Designing a minibinder for dethiobiotin synthase

The surface this binder covers is a largely nonpolar patch where a helix lies beside a short strand, with loops and a few polar side chains around the rim. It belongs to dethiobiotin synthase from Xanthomonadaceae, an enzyme of biotin synthesis, and the sequence used here may be just one domain. All the structures and outcomes that follow are computed, and none is measured.

Target sequence: MQHPAFYVTGTDTGIGKTMGSTALLHALRARGHRAVGMKPVASGCEHTPQGWRNEDALALQAASDPQPDYATLNPYALPAPLAPELAAADVGVTLALEPIAHAFAQLRTQAEGVVVEGVGGGA

Starting minibinder, 74 residues: SETAKEALLRLMAYAMEKGDTELLSRALDKYMRVNESGVTPEVIAGMRELAGMVEDPEVRRQVEANIAQVAAEQ

The two are predicted to dock like this:
Amino acid sequence: MQHPAFYVTGTDTGIGKTMGSTALLHALRARGHRAVGMKPVASGCEHTPQGWRNEDALALQAASDPQPDYATLNPYALPAPLAPELAAADVGVTLALEPIAHAFAQLRTQAEGVVVEGVGGGA
Amino acid sequence: SETAKEALLRLMAYAMEKGDTELLSRALDKYMRVNESGVTPEVIAGMRELAGMVEDPEVRRQVEANIAQVAAEQ
Repeated sequence: MQHPAFYVTGTDTGIGKTMGSTALLHALRARGHRAVGMKPVASGCEHTPQGWRNEDALALQAASDPQPDYATLNPYALPAPLAPELAAADVGVTLALEPIAHAFAQLRTQAEGVVVEGVGGGA
Repeated sequence: SETAKEALLRLMAYAMEKGDTELLSRALDKYMRVNESGVTPEVIAGMRELAGMVEDPEVRRQVEANIAQVAAEQ
């Protein structure tokens, strides 16, 4: 059975939103559902041997079952700790909906539930 | 209501931290109910019961404030 996507936007742009998203993932998994997280756009990424990684996206990945490929979970991993539009401009990237929609469709094939974490609650 | 969903997510996060599987399951039930059908008086009453299961005063205050806001919107 496939659930509607769960969008967690909140009013907090950080730890609170990710904690809620991971809690929802764990609750779905405790019910026996396969559930995966998604963070379409993340800024403030750290450089790692596997590429740029966002702490919140990594937490979502770890809470997922099955654990999705990072690039699918987080299509836009932006280094600068700035608002997404500014972080994208900093590296010459235009935020487009098509890569996000494609990644979302892939996640929907892997799990009965998808929890999508937005970048913030305001403007 | 996004306020109701936020309160229920806070309850789920608290339940995970405490290993309270009953609270986790019941909060998920309410979250799914709100997501499918919105807020009802029965959901609000259920959320108040769940808030009563919270021992941490900071978490309880946050959840109760959200519940009061949800009730005022109805």

The binder lays its first two helices across the patch. The target's helix presents G20, A23, L24, H26, A27, L28 and R31, and its strand presents F6, Y7 and V8. Substitutions are always in the binder, and target residues are always identified as such. Each mutant is compared with the parent sequence, meaning the best design so far.

Q: What does L28->F do? The binder's L28, on its second helix, rests against target A27, L28 and R31.

A: The mutant ranks worse, and no reliable binding pose emerges. A flat, rigid ring may fit this stretch of the target helix less well than leucine does.

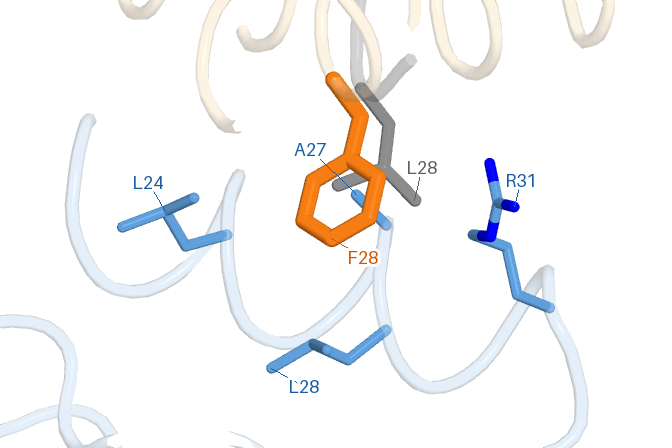
L28->F beside target L24, A27, L28 and R31, with the old side chain gray, the new one orange and the target's residues blue. Each close-up shows one of several predicted models, with close polar atoms joined by dashes; some don't hold up in repeat predictions, and the text doesn't count them.

Q: How about L9->I? On the first helix, L9 touches target V8, G20 and L24.

A: It is predicted to bind worse, and its placement is uncertain. Isoleucine is the same size as leucine but branches next to the backbone, so shape probably matters where the binder approaches the target's tiny G20.

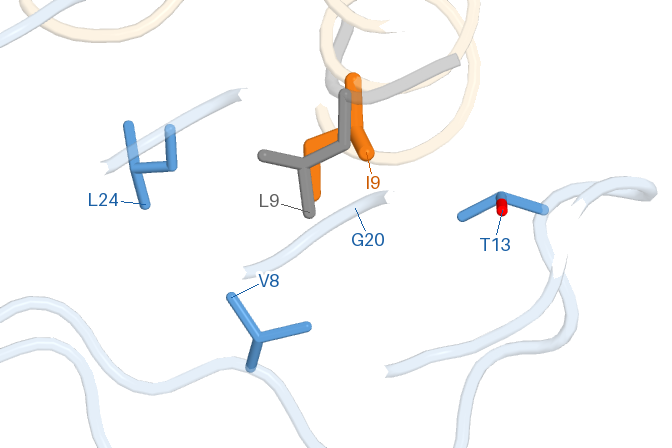
L9->I with target V8, T13, G20 and L24.

Q: What happens with L28->W, which puts the largest side chain where leucine meets target A27, L28 and R31?

A: This substitution is predicted to be harmful, and the complex has no dependable structure. As with phenylalanine, aromatic bulk seems a poor match here.

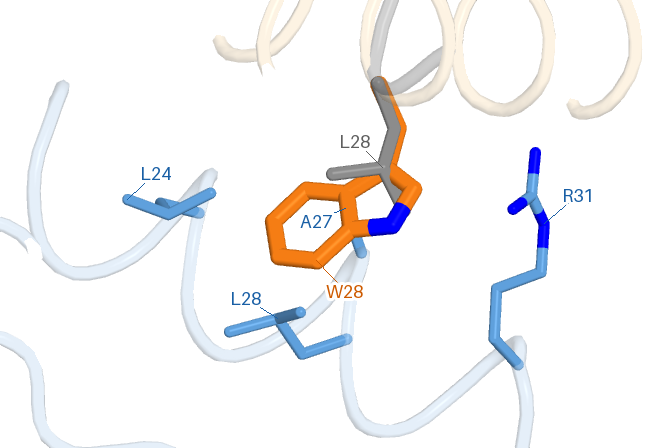
L28->W laid onto the parent's pose, with target L24, A27, L28 and R31.

Q: What do S25->D and M32->I do together? Both are on the second helix, where S25 hydrogen bonds to target R31 and M32 lies against target H3 and F6.

A: The modelled interaction gets much stronger, and this mutant becomes the parent sequence. D25 keeps a backbone hydrogen bond with target R31 and forms a salt bridge to it, while I32 retains methionine's partners. Pairing opposite charges is a plausible gain, as is a less flexible side chain against the target's aromatic ring, but neither substitution is tested alone.

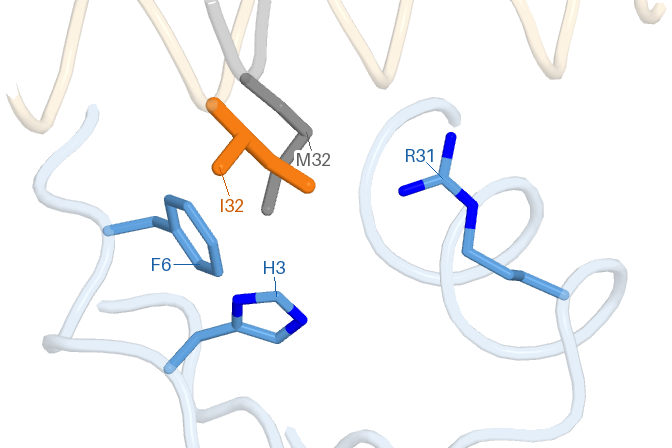
M32->I with target H3, F6 and R31.

Q: And N35->D? Farther along the second helix, N35 sits against target F6.

A: The substitution is predicted to be harmless, ranking about level with the parent, which stays in place. D35 touches target Y7 instead, suggesting that this edge position can trade one aromatic neighbor for another.

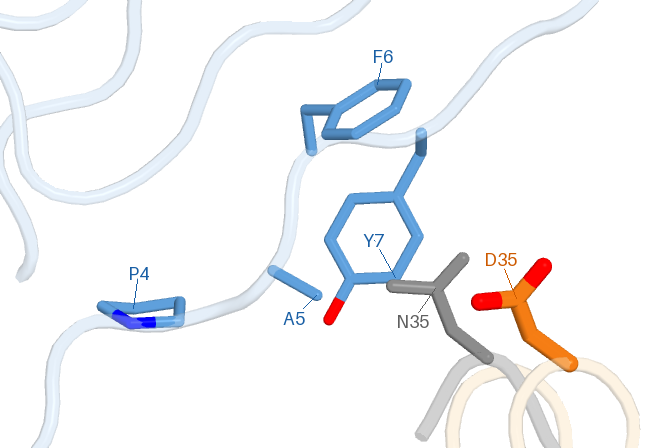
N35->D with target P4, A5, F6 and Y7.

Q: What comes of combining E6->S with L28->F? E6, on the first helix, hydrogen bonds to target T11 and touches T11 and T13 in that loop. The binder's L28 meets target A27, L28 and R31.

A: The mutant is expected to be a weaker binder. S6 only grazes the loop and loses the hydrogen bond. F28 keeps leucine's partners and also reaches target F6 and L24, while the binder's A13 picks up target M19. The wider contacts bring no net benefit, and either substitution could be responsible.

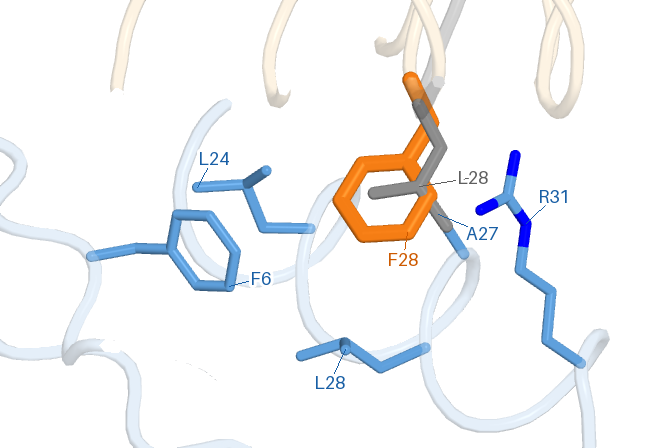
L28->F with target F6, L24, A27, L28 and R31.

Q: What about M12->L and M16->V on the first helix? M12 touches target L24, and M16 touches target A23 and H26.

A: The pair is predicted to bind better and is carried into the parent sequence. L12 and V16 keep the same partners. Elsewhere, the binder's A13 gains contact with target M19, and its R10 loses a hydrogen bond to the backbone of target T13. Shorter, less flexible side chains may let the helices nest more snugly, though the credit cannot be divided between the two.

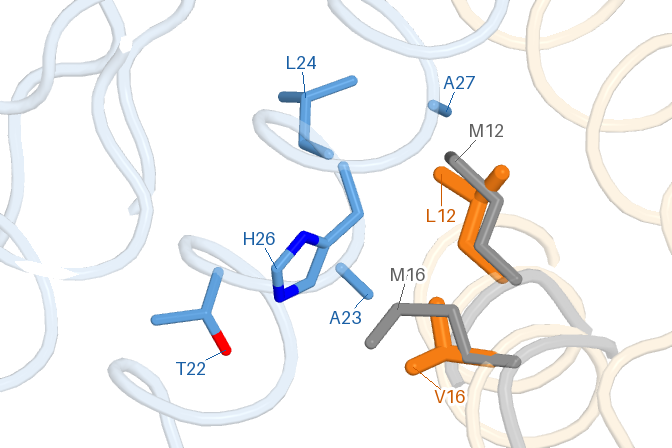
M12->L and M16->V with target T22, A23, L24, H26 and A27.

Q: How does A13->S fare alongside L28->F? A13 now touches target M19, and the binder's L28 still lies against target A27, L28 and R31.

A: This mutant ranks worse. S13 makes only faint contact with target I15, M19, G20 and A23, and F28 again extends to target F6 and L24. A hydroxyl may be unwelcome in such nonpolar surroundings, but phenylalanine is already predicted to be harmful alone, so serine's share is unclear.

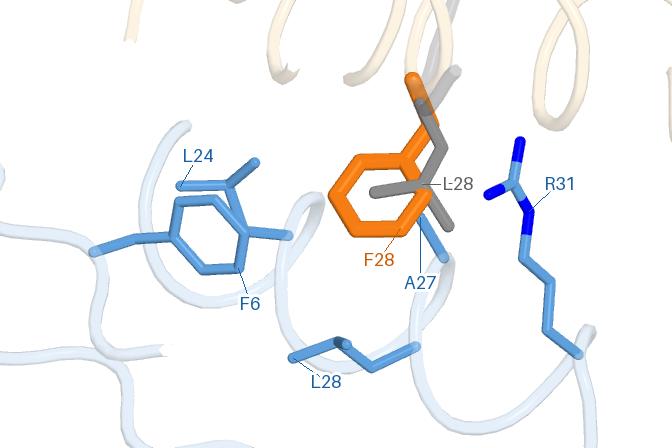
L28->F among target F6, L24, A27, L28 and R31.

Q: What is the effect of L9->W with R10->H? In the current parent, these first-helix neighbors touch target G20 and G14, respectively.

A: The modelled interaction gets much weaker, with no trustworthy pose. Glycines let a partner come very close, so tryptophan may simply lack room. The histidine's contribution is unknown.

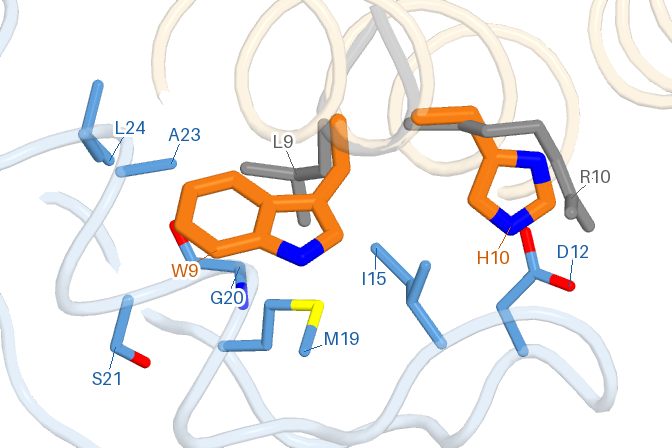
L9->W and R10->H laid onto the parent's pose, with target D12, I15, M19, G20, S21, A23 and L24.

Q: What if L12->I is paired with E36->K? L12 rests on target L24, while E36, on the second helix, just brushes target P4.

A: The mutant is predicted to bind far worse. I12 touches target A23 as well as L24, and K36 has no lasting contact. The binder's E6 gains contact with target T11, but its L9 and A13 lose target G20 and M19. Branching near the backbone at position 12 may shift the first helix, although the charge reversal could also matter.

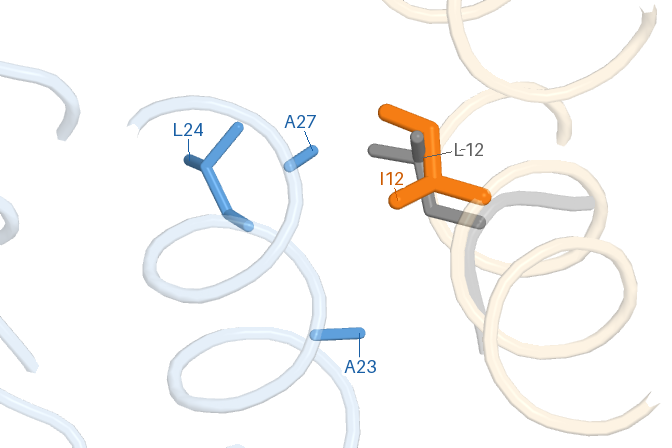
L12->I with target A23, L24 and A27.

Q: What about L12->G and Y31->I? Both old residues touch target L24, and Y31, on the second helix, also meets target F6.

A: The result ranks far worse, and the binder cannot be placed with confidence. Glycine removes a side chain and tends to loosen helices, while isoleucine lacks tyrosine's reach. Together they probably leave target L24 poorly covered.

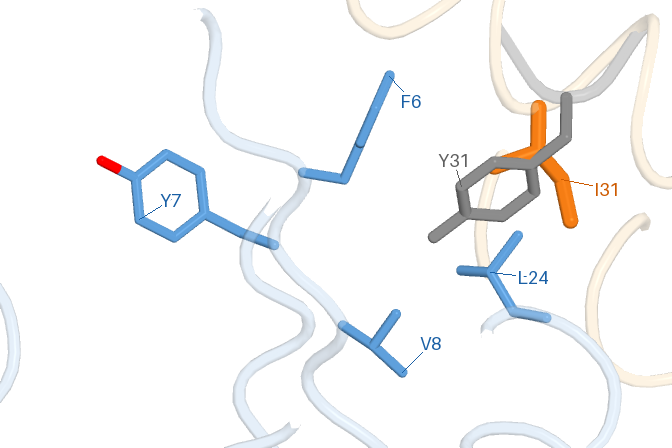
Y31->I with target F6, Y7, V8 and L24.

Q: How do V16->M and I32->G play out? V16 contacts target A23 and H26, and I32 contacts target F6.

A: A much weaker binder is expected, and its pose is unresolved. Methionine occupies position 16 in earlier designs that do dock, so glycine is the likelier cause: it strips cover from target F6 and may destabilize the second helix.

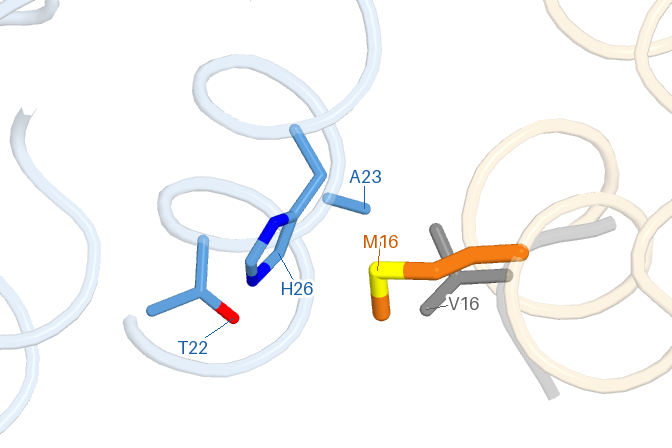
V16->M with target T22, A23 and H26.

Q: What does L28->V do, placing a smaller side chain against target A27, L28 and R31?

A: It is predicted to be very harmful, with no settled binding mode. Valine may be too short to span the gap, and it suits helices less well. Since the larger aromatics also rank worse, this site seems to call for leucine's particular size and shape.

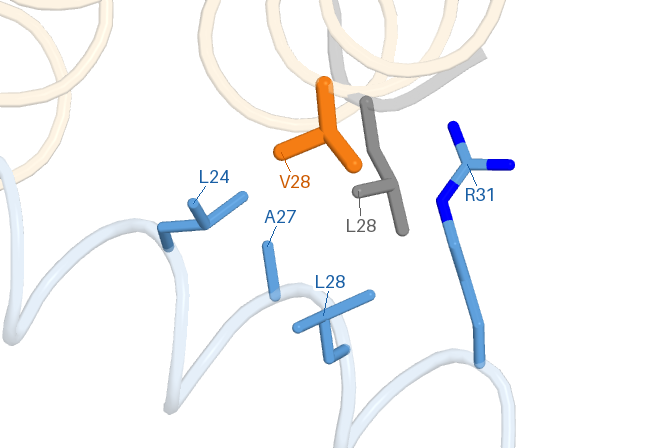
L28->V with target L24, A27, L28 and R31.

Q: And D25->Y with L28->N? D25 makes a salt bridge and a backbone hydrogen bond with target R31, and the binder's L28 touches target A27, L28 and R31.

A: The modelled interaction gets far weaker, and no convincing complex forms. Tyrosine cannot make the salt bridge, and asparagine puts a polar amide against mostly nonpolar neighbors. Either could account for the drop.

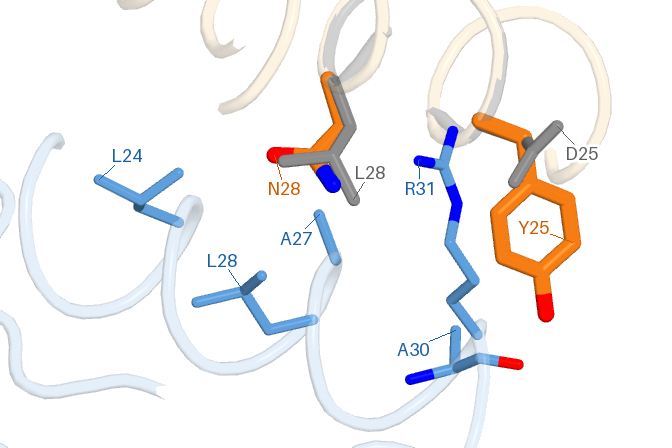
D25->Y and L28->N laid onto the parent's pose, with target L24, A27, L28, A30 and R31.

Q: What follows from R10->N and N35->Q? R10 lies against target G14, and N35 against target F6.

A: The mutant ranks worse. N10 touches target I15, while Q35 keeps target F6 and hydrogen bonds to the backbone of target A5 and Y7. The binder's D29 also gains a salt bridge with target R31. These contacts look favorable and do not explain the outcome.

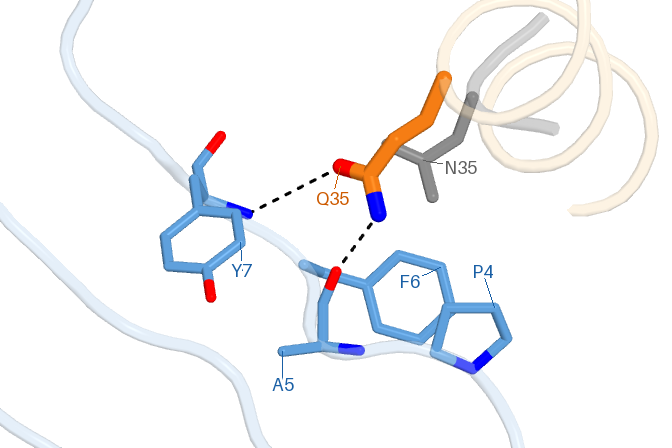
N35->Q with target P4, A5, F6 and Y7.

Q: What happens when L28->V joins I32->E? The binder's L28 meets target A27, L28 and R31, and I32, one turn away, meets target F6.

A: Binding is predicted to be far worse, without a credible pose. Valine alone produces a large drop, so this says little about glutamate, although a charge is an unlikely match for a phenyl ring.

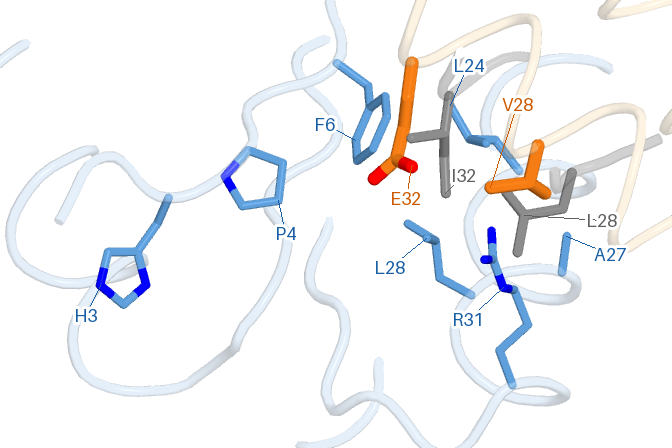
L28->V and I32->E with target H3, P4, F6, L24, A27, L28 and R31.

Q: What about I32->D by itself, replacing the isoleucine that touches target F6?

A: It ranks far worse. D32 leaves target F6, touches and hydrogen bonds to target Y7, and forms a salt bridge with target R31. The new polar contacts apparently cannot replace nonpolar cover over the ring.

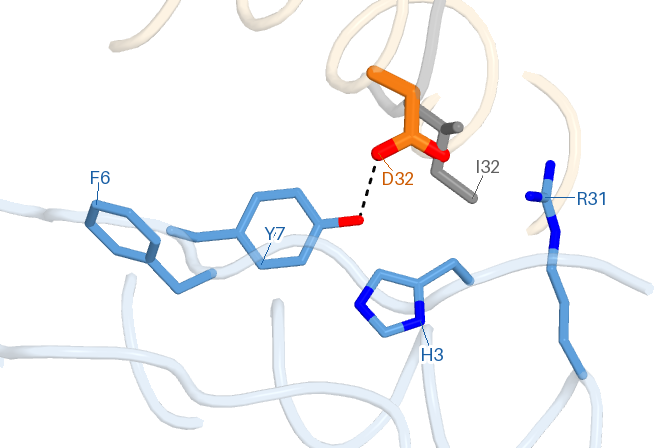
I32->D with target H3, F6, Y7 and R31.

Q: What does L24->E do? The binder's L24, on the second helix, touches target A27.

A: This mutant is expected to be a stronger binder and becomes the parent sequence. E24 keeps the contact and adds hydrogen bonds to target H26 and the backbone of target A27. The position lies at the rim, where glutamate can probably reach polar partners while its charge stays partly in water.

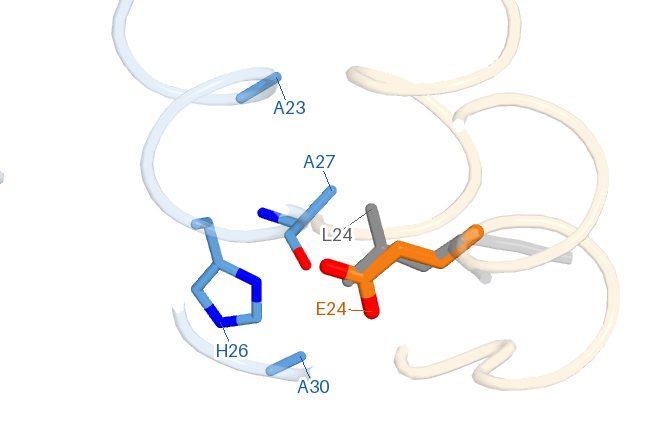
L24->E with target A23, H26, A27 and A30.

That mutant is the best design overall. It carries M12->L, M16->V, L24->E, S25->D and M32->I, ranks far better than the start, and has a confidently predicted interface.

Final minibinder: SETAKEALLRLLAYAVEKGDTELEDRALDKYIRVNESGVTPEVIAGMRELAGMVEDPEVRRQVEANIAQVAAEQ

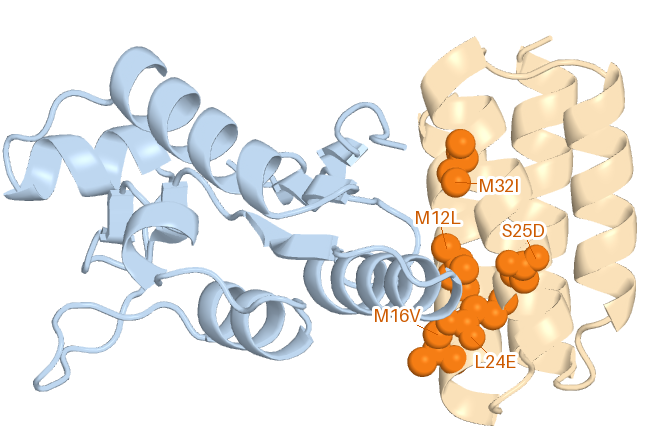
The whole final complex, with the target pale blue, the binder pale orange and the side chains that differ from the start as orange spheres.

For this target, the predictions favor a closely fitted nonpolar center. On the binder's first helix, that means leucine at 9 against target V8, G20 and L24, leucine at 12 against target L24, and compact A13 and V16 along the target helix. On the second, it means leucine at 28 against target A27, L28 and R31, with Y31 and I32 covering target F6. The evidence is clearest at 9, 28 and 32, where single substitutions are tested.

At the rim, the predictions favor acidic side chains with partners in reach: E24 by target H26 and D25 by target R31, with E6 retained beside the target's threonine loop. Position 35 accepts asparagine or aspartate. They disfavor aromatics or valine at 28, isoleucine at 9 and aspartate at 32, and, on evidence from paired substitutions, tryptophan at 9 and glycine in the center. Extra hydrogen bonds and salt bridges appear most useful when the nonpolar fit stays intact.